An arginine, with a long aliphatic stem and a positively charged tip, projects from a strand of the target, a polymer-forming cytoskeletal protein from Cupriavidus. Our starting binder is an 82-residue minibinder. All structures here are computed, and every outcome is a prediction drawn from them, not a measurement.

Target sequence: MSAIPYFSFLQAGFTVHGDIVSDHGLTCVGLVDGNIASTNGLVHIAKGSVVRGNVVGEHVVLDGTVEGEIRARSSVLLNGRVKGRVIYGGTIRLGEGADLEGATLSRAPILEYNETTRTDTAAHAETIS

Starting binder: MKDLDLTTYVEEDEDGDKYKVFELSFKGKKFLEIKKNPKGEIDLDFYDDKINAEMEIKGNRVKLTVEDEDTGEKDEIEFKLN

Modelled complex:
Amino acid sequence: MSAIPYFSFLQAGFTVHGDIVSDHGLTCVGLVDGNIASTNGLVHIAKGSVVRGNVVGEHVVLDGTVEGEIRARSSVLLNGRVKGRVIYGGTIRLGEGADLEGATLSRAPILEYNETTRTDTAAHAETIS
Amino acid sequence: MKDLDLTTYVEEDEDGDKYKVFELSFKGKKFLEIKKNPKGEIDLDFYDDKINAEMEIKGNRVKLTVEDEDTGEKDEIEFKLN
Repeated sequence: MSAIPYFSFLQAGFTVHGDIVSDHGLTCVGLVDGNIASTNGLVHIAKGSVVRGNVVGEHVVLDGTVEGEIRARSSVLLNGRVKGRVIYGGTIRLGEGADLEGATLSRAPILEYNETTRTDTAAHAETIS
Repeated sequence: MKDLDLTTYVEEDEDGDKYKVFELSFKGKKFLEIKKNPKGEIDLDFYDDKINAEMEIKGNRVKLTVEDEDTGEKDEIEFKLN
């Protein structure tokens, strides 16, 4: 029946209110008012697509717009527009047309298993004066 | 006193493609390498997990803020990727 890799499409004209959770590749062309999270495969936010929330994946390719945070465990390619933070664990490439105004890029070293997200450490407590 | 240093140079691969390299060091230790290929694509490679770096990019201008995770020391630098 199927010997090809699975991937999912959210086609143009669709609007999702809520979160999308996947365990395989996903191409989003529509509008998502919520978050996208995938445990495996490539999350592709296609040109013309808008995600009004966070995108979490193993590999993320951004050609559209993400208004929230991008977390990419292994790689991220930014060709489109991101307004929030981009946090990545592996490699990052910024395409010629990337629009990062107002965004920040941070590498998140994997200090423990990939399940933990820390924004602060105890090191900042020393500056209480 | 600034502890951030930027070194720039051009690398050429075996195919003759020229890459602009932006090396960033904190207290004499390289922690970040930015490579810009001829198509204008930019790769970032981090070499030190103890340096927390945040980067704001506007056009070809970069504002980089760093913090040493162990000491809490901070610095910032602004430069162009051209």

That arginine is the target's R93, and it forms salt bridges with the binder's E41 and D43. Binder strand 4 pairs with the target's backbone at I92 and L94, while strand 5 pairs with it at L105. Nearby, the binder's D49 makes a salt bridge with the target's R107. Every substitution below is in the binder, and each mutant is made from, and compared with, the current lead.

Problem: What do L44→F and F46→Y in strand 4 do, together with K74→T in strand 7?

Solution: The mutant ranks higher and becomes the current lead. Like the leucine, F44 hydrogen-bonds to the backbone of the target's I92 and rests against I92 and L94, but it offers a broader hydrophobic face. Y46 keeps the phenylalanine's contacts with the target's Y88 and R107 and adds a hydrogen bond to Y88. Position 74 is off the interface, so the aromatic substitutions are the likelier contributors.

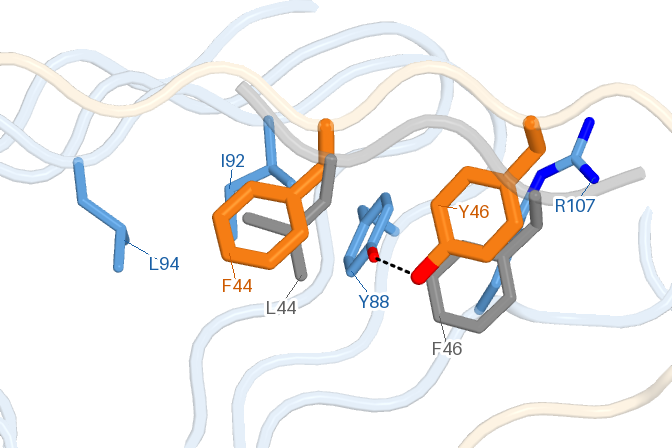
L44→F and F46→Y beside the target's Y88, I92, L94 and R107, with old side chains gray, new ones orange and target residues blue. Each close-up shows one of several predicted models, with close polar atoms joined by dashes; some don't hold up in repeat predictions, and the text doesn't count them.

Problem: How does the lead respond to K39→A in a loop, Y46→E in strand 4 and E54→T in strand 5?

Solution: The combination is predicted to be harmful. E46 still hydrogen-bonds to the target's Y88 but no longer lies against its ring, a plausible cost of removing an aromatic side chain. T54 keeps the hydrogen bond to the target's S106 and adds contact with T104. Residue 39 only grazes the target's E96 in either form.

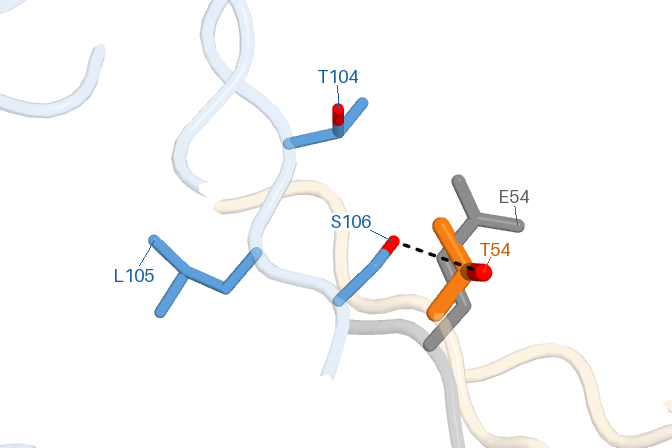
E54→T near the target's T104, L105 and S106.

Problem: What follows from K39→E, F44→W and E54→Y?

Solution: The mutant ranks far lower, and its position on the target cannot be reliably modelled. Tryptophan may be too bulky for the space F44 fills beside the target's I92 and L94. However, E39 also brings negative charge near the target's E96, and Y54 replaces the glutamate that bonded to S106, so the blame cannot be assigned.

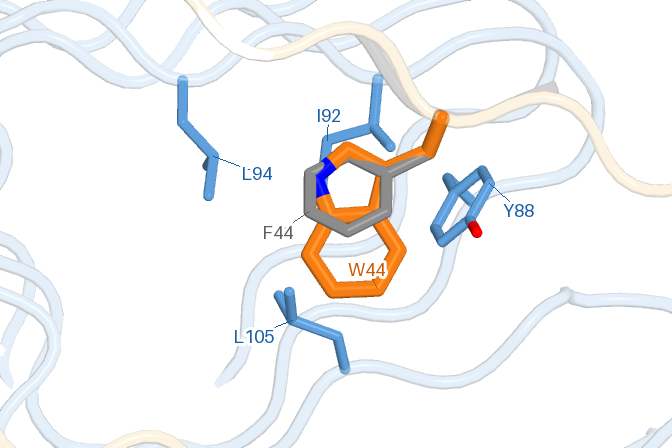
F44→W among the target's Y88, I92, L94 and L105.

Problem: What is the effect of N37→A in strand 3, with E56→D and K58→R in strand 5?

Solution: These are expected to reduce affinity. E56 lay against the target's T104, whereas the shorter D56 merely brushes A103. R58 trades the lysine's close contact with the target's E101 for glancing ones along L100 to A103. Residue 37 has no lasting contact, so a looser fit along strand 5 may be responsible.

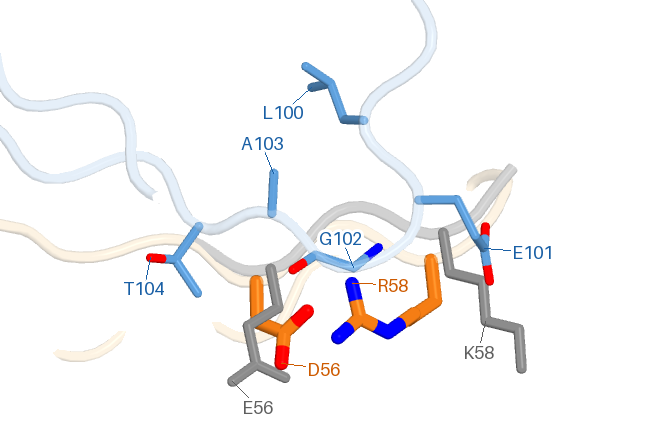
K58→R and E56→D along the target's L100 to T104.

Problem: What happens with F44→Q in strand 4 and D49→R in the following loop?

Solution: The pair is predicted to be very harmful, and no dependable binding arrangement emerges. Glutamine puts a polar amide where a ring covered the target's hydrophobic I92 and L94. R49 puts positive charge where the aspartate paired with the target's R107. Either could destabilize the interface.

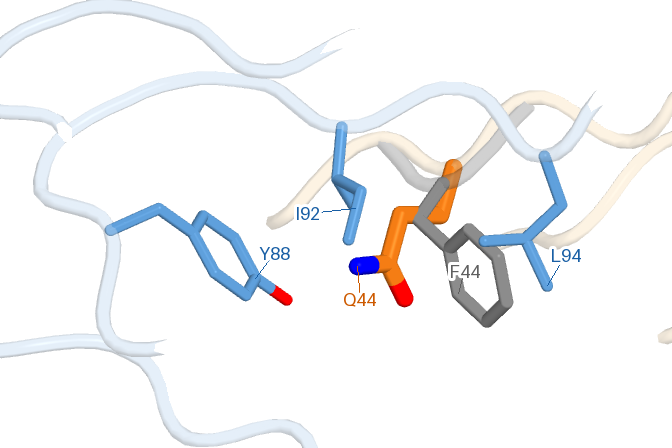
F44→Q, laid onto the earlier design's pose, beside the target's Y88, I92 and L94.

Problem: How do I42→Y in strand 4, M55→T in strand 5 and T65→S in strand 6 fare?

Solution: They are expected to enhance affinity, and this mutant is the new current lead. Y42 retains the backbone hydrogen bond to the target's L94 and adds side-chain contact with it. T55 keeps its backbone bond to the target's L105 but gives up the methionine's packing there, and S65 is away from the target. The binder's I57 gains backbone bonds to G102 and A103, although E56 loses its packing against T104. Threonine suits strands, and more extensive strand pairing may explain part of the gain.

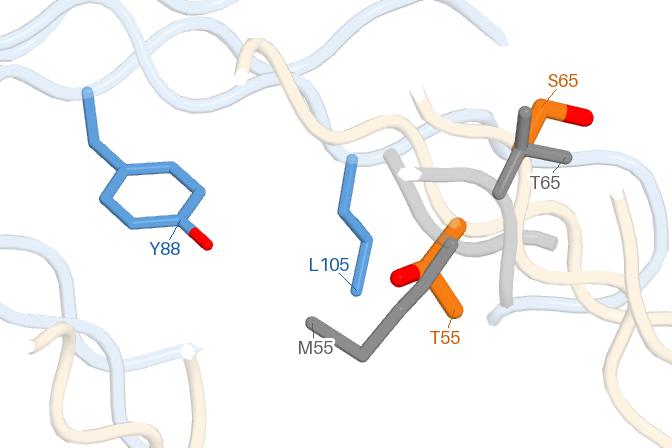
M55→T and T65→S, shown with the target's Y88 and L105.

Problem: What comes of Y42→W, plus the loop substitutions G59→Y and E69→Y?

Solution: This mutant ranks far lower. W42 holds the backbone bond to the target's L94 but loses side-chain contact. Y59 lacks the backbone bond that glycine made to the target's E101, perhaps because that loop needs glycine's flexibility. Y69 finds the target's I110, and the binder's D48 and I51 gain backbone bonds to R107. These apparently cannot offset the other losses, which include the D49 salt bridge and I57's contacts with L100 and G102.

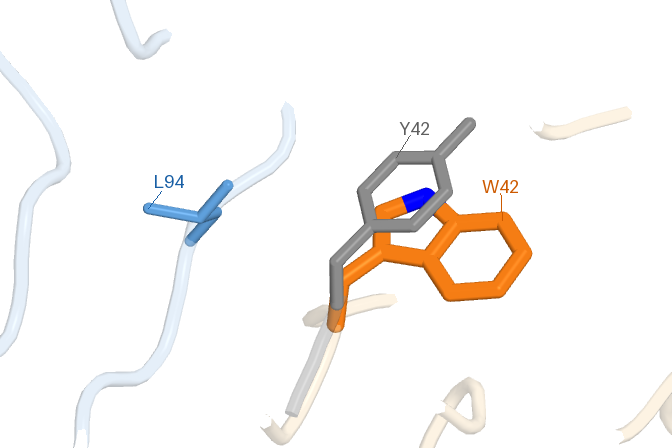
Y42→W next to the target's L94.

Problem: Consider E41→R in strand 4, loop substitution D49→L and I57→M in strand 5: what results?

Solution: A large drop in affinity is predicted, with no trustworthy placement of the binder. The mutant removes acidic partners of both the target's R93 and R107, and R41 would be expected to repel R93. M57 also replaces a branched, strand-favoring residue that sat against the target's L100. Their separate costs are unknown.

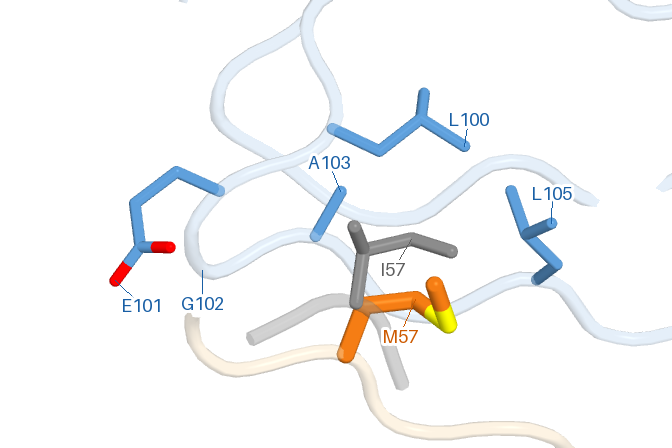
I57→M near the target's L100 to A103 and L105.

Problem: What about D49→F and E54→Q?

Solution: The mutant ranks far lower, and how it would dock is uncertain. Phenylalanine cannot replace D49's salt bridge to the target's R107. In the current lead, E54 makes a salt bridge to the target's R85 and contacts T104 and S106; glutamine has a similar shape but no charge. Losing acids beside these arginines is a reasonable explanation.

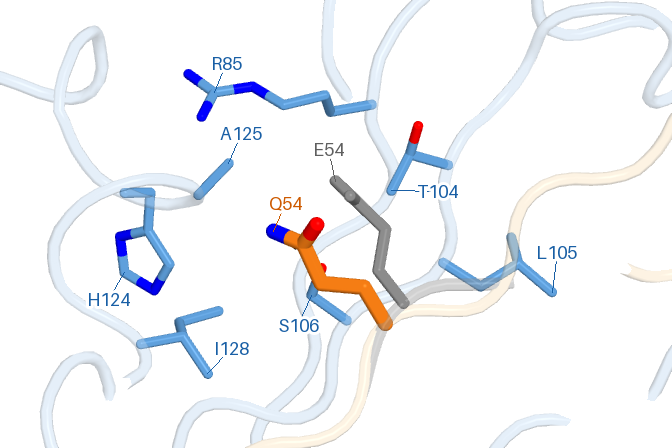
E54→Q with the target's R85, T104, L105 and S106 among the residues drawn.

Problem: What do A53→Q in strand 5 and E69→M in a loop change?

Solution: They are predicted to be harmless, with about the same rank, and are not carried forward. Residue 53 bonds to the target's R107 through its backbone, which glutamine does just as alanine did. M69 loses only a faint contact with the target's L111.

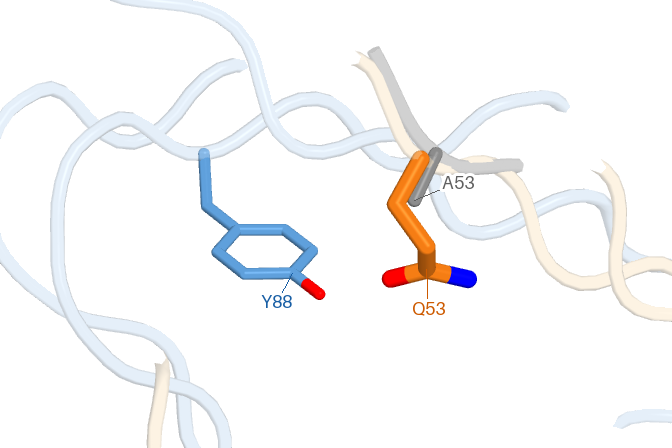
A53→Q near the target's Y88.

Problem: How does A53→T perform alongside E76→S in strand 7?

Solution: The pair is predicted to be helpful and joins the current lead. T53 preserves the backbone bond to the target's R107, and residue 76 stays clear of the target. Elsewhere, the binder's E41 gains contact with G95, while E54 loses its hydrogen bond to S106. The contacts do not clearly explain the gain, though threonine may steady the strand.

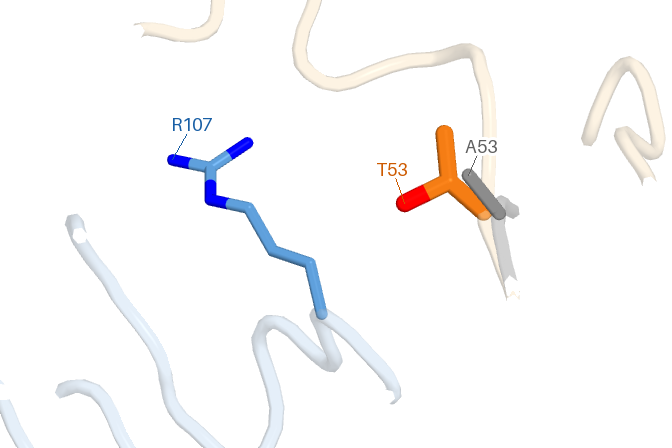
A53→T beside the target's R107.

Problem: What is the result of V21→I in strand 2, K39→R and D43→E in strand 4?

Solution: The mutant ranks far lower. E43 still touches the target's R93 but no longer forms the aspartate's salt bridge. The binder's E41 also loses packing against R93, and I57 loses its backbone bond to A103. Residue 21 makes no lasting contact and residue 39 still only skims the target's E96, so suspicion falls on the longer acid.

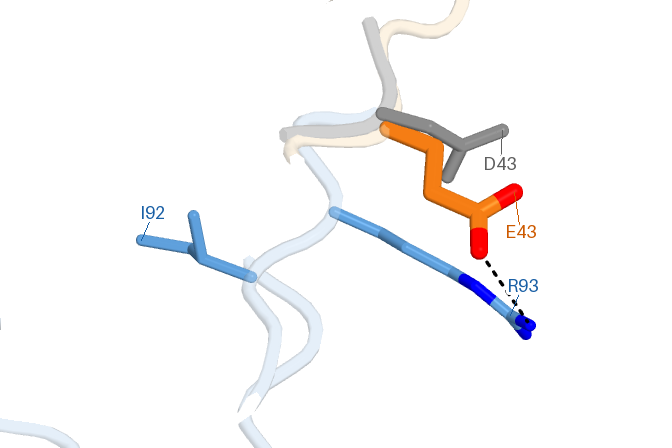
D43→E beside the target's I92 and R93.

Problem: What if K39→R is paired with K58→R?

Solution: The rank is essentially unchanged, and the lead stays. Both positions keep their positive charge and their slight contact with the target's E96 and E101, respectively. K39→R therefore looks an unlikely cause of the previous drop.

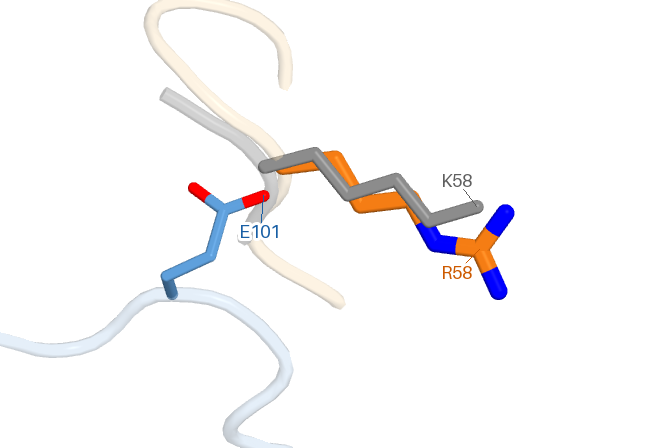
K58→R near the target's E101.

Problem: How does D43→E fare with E56→M?

Solution: Affinity is expected to fall sharply. Again, E43 touches the target's R93 without a salt bridge. The binder's Y42 loses packing against L94, and I57 loses its backbone bonds to G102 and A103. M56, like the glutamate, only brushes the target's A103 and T104. An extra methylene may leave the carboxylate at 43 poorly placed.

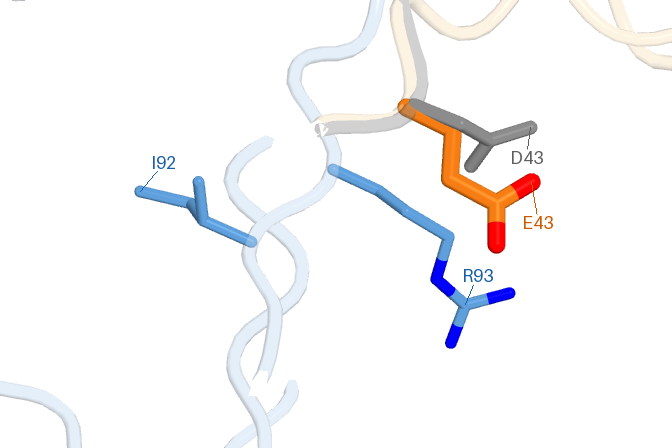
D43→E, with the old binder laid onto the new pose, beside the target's I92 and R93.

Problem: What does K39→R do with V66→I in strand 6?

Solution: This pair is predicted to be harmless but offers no advance, so it is set aside. R39 now lies near the target's like-charged R93, with no evident net penalty, and residue 66 remains off the interface. The binder's D49 gains contact with P109, while E41 loses G95 and I57 loses L105.

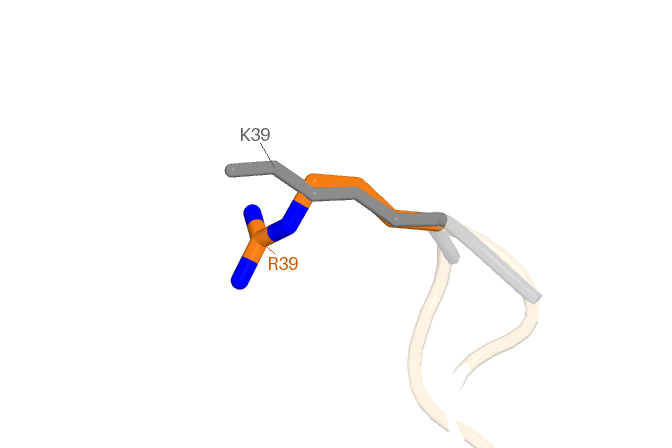
K39→R, with no target residue close enough to be drawn.

Problem: What happens when D43→E, E56→M and V66→I are combined?

Solution: The mutant ranks lower. The binder shifts on the target, and E43 again lacks the salt bridge to R93. The binder's E41 loses packing against R93 and G95, as does Y42 against L94. M56 remains peripheral and I66 makes no lasting contact, so the disturbance appears to center on strand 4.

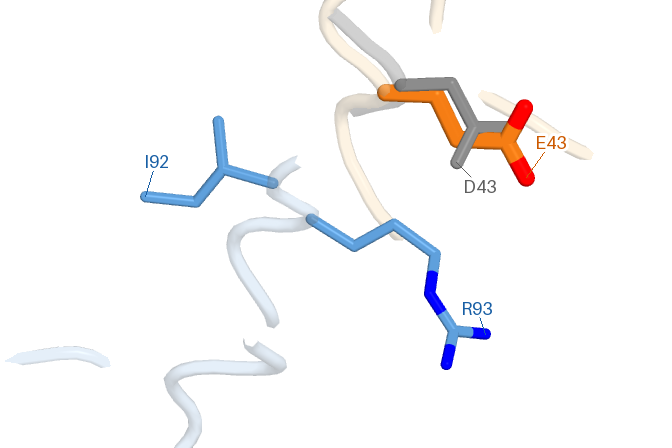
D43→E, with the old binder laid onto the new pose, near the target's I92 and R93.

Problem: How do K39→R, D43→E and the strand 4 substitution D45→T compare with the lead?

Solution: They are predicted to be very harmful. R39 approaches the target's R93 while E43 fails to form a salt bridge with it, and T45 loses a marginal contact with T91. The binder's E41 loses packing against R93, and I57 loses its bonds to G102 and A103. D43→E is never tested alone, but every mutant containing it loses the same salt bridge and ranks lower.

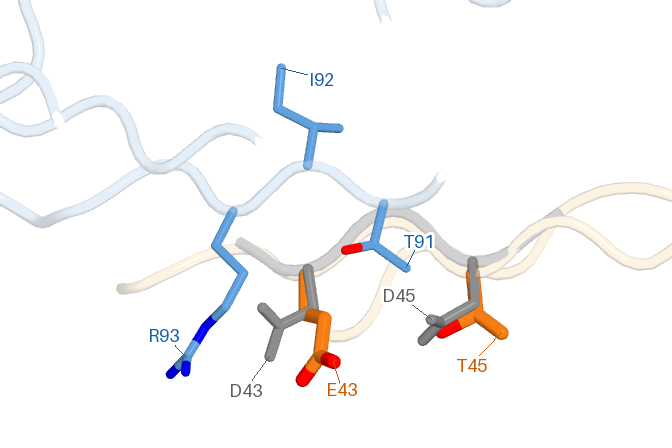
D43→E and D45→T beside the target's T91, I92 and R93.

Problem: What do K39→R, T55→R and K58→E produce?

Solution: The mutant ranks far lower and cannot be placed on the target with any certainty. In the current lead, T55 both bonds to and rests against the target's L105, a hydrophobic setting that probably suits arginine poorly. E58 also puts negative charge near the target's E101. Either or both could account for the result.

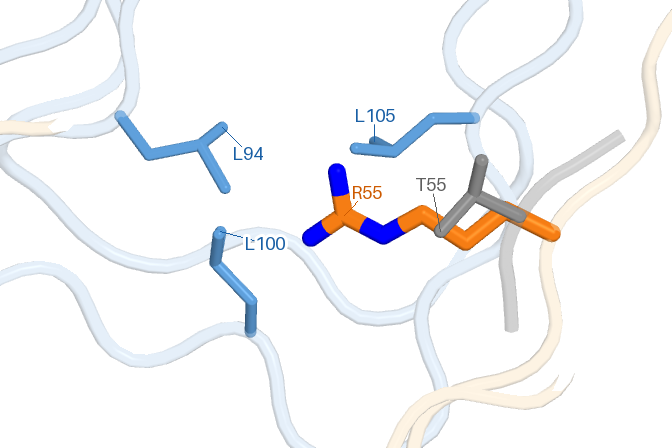
T55→R, laid onto the earlier design's pose, near the target's L94, L100 and L105.

The best design overall carries I42→Y, L44→F, F46→Y, A53→T, M55→T, T65→S, K74→T and E76→S. It ranks far higher than the start, and its interface is predicted with confidence.

Final binder: MKDLDLTTYVEEDEDGDKYKVFELSFKGKKFLEIKKNPKGEYDFDYYDDKINTETEIKGNRVKLSVEDEDTGETDSIEFKLN

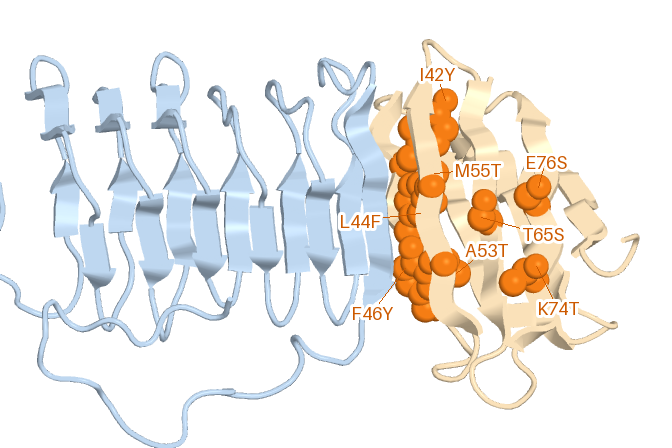
The whole final complex, with the target pale blue, the binder pale orange and side chains that differ from the start as orange spheres.

For this target, the predictions favor a binder that pairs backbones along two strands: binder positions 42 and 44 with the target's L94 and I92, and positions 53, 55 and 57 with its R107, L105, A103 and G102. Glycine at 59 extends this bonding to E101. The preferred side chains are tyrosine at 42 and phenylalanine at 44 over the hydrophobic I92 and L94, tyrosine at 46 against Y88, and branched residues along strand 5, namely threonine at 53 and 55 and isoleucine at 57.

The predictions also favor acids facing the target's arginines: E41 and specifically aspartate at 43 for R93, and D49 for R107, with E54 worth keeping too. They disfavor mutants that remove these acids, lengthen D43, put tryptophan at 42 or 44, or place polar or charged residues at 44 and 46 or arginine at 55. Because substitutions always come in groups here, each single-position preference remains an inference.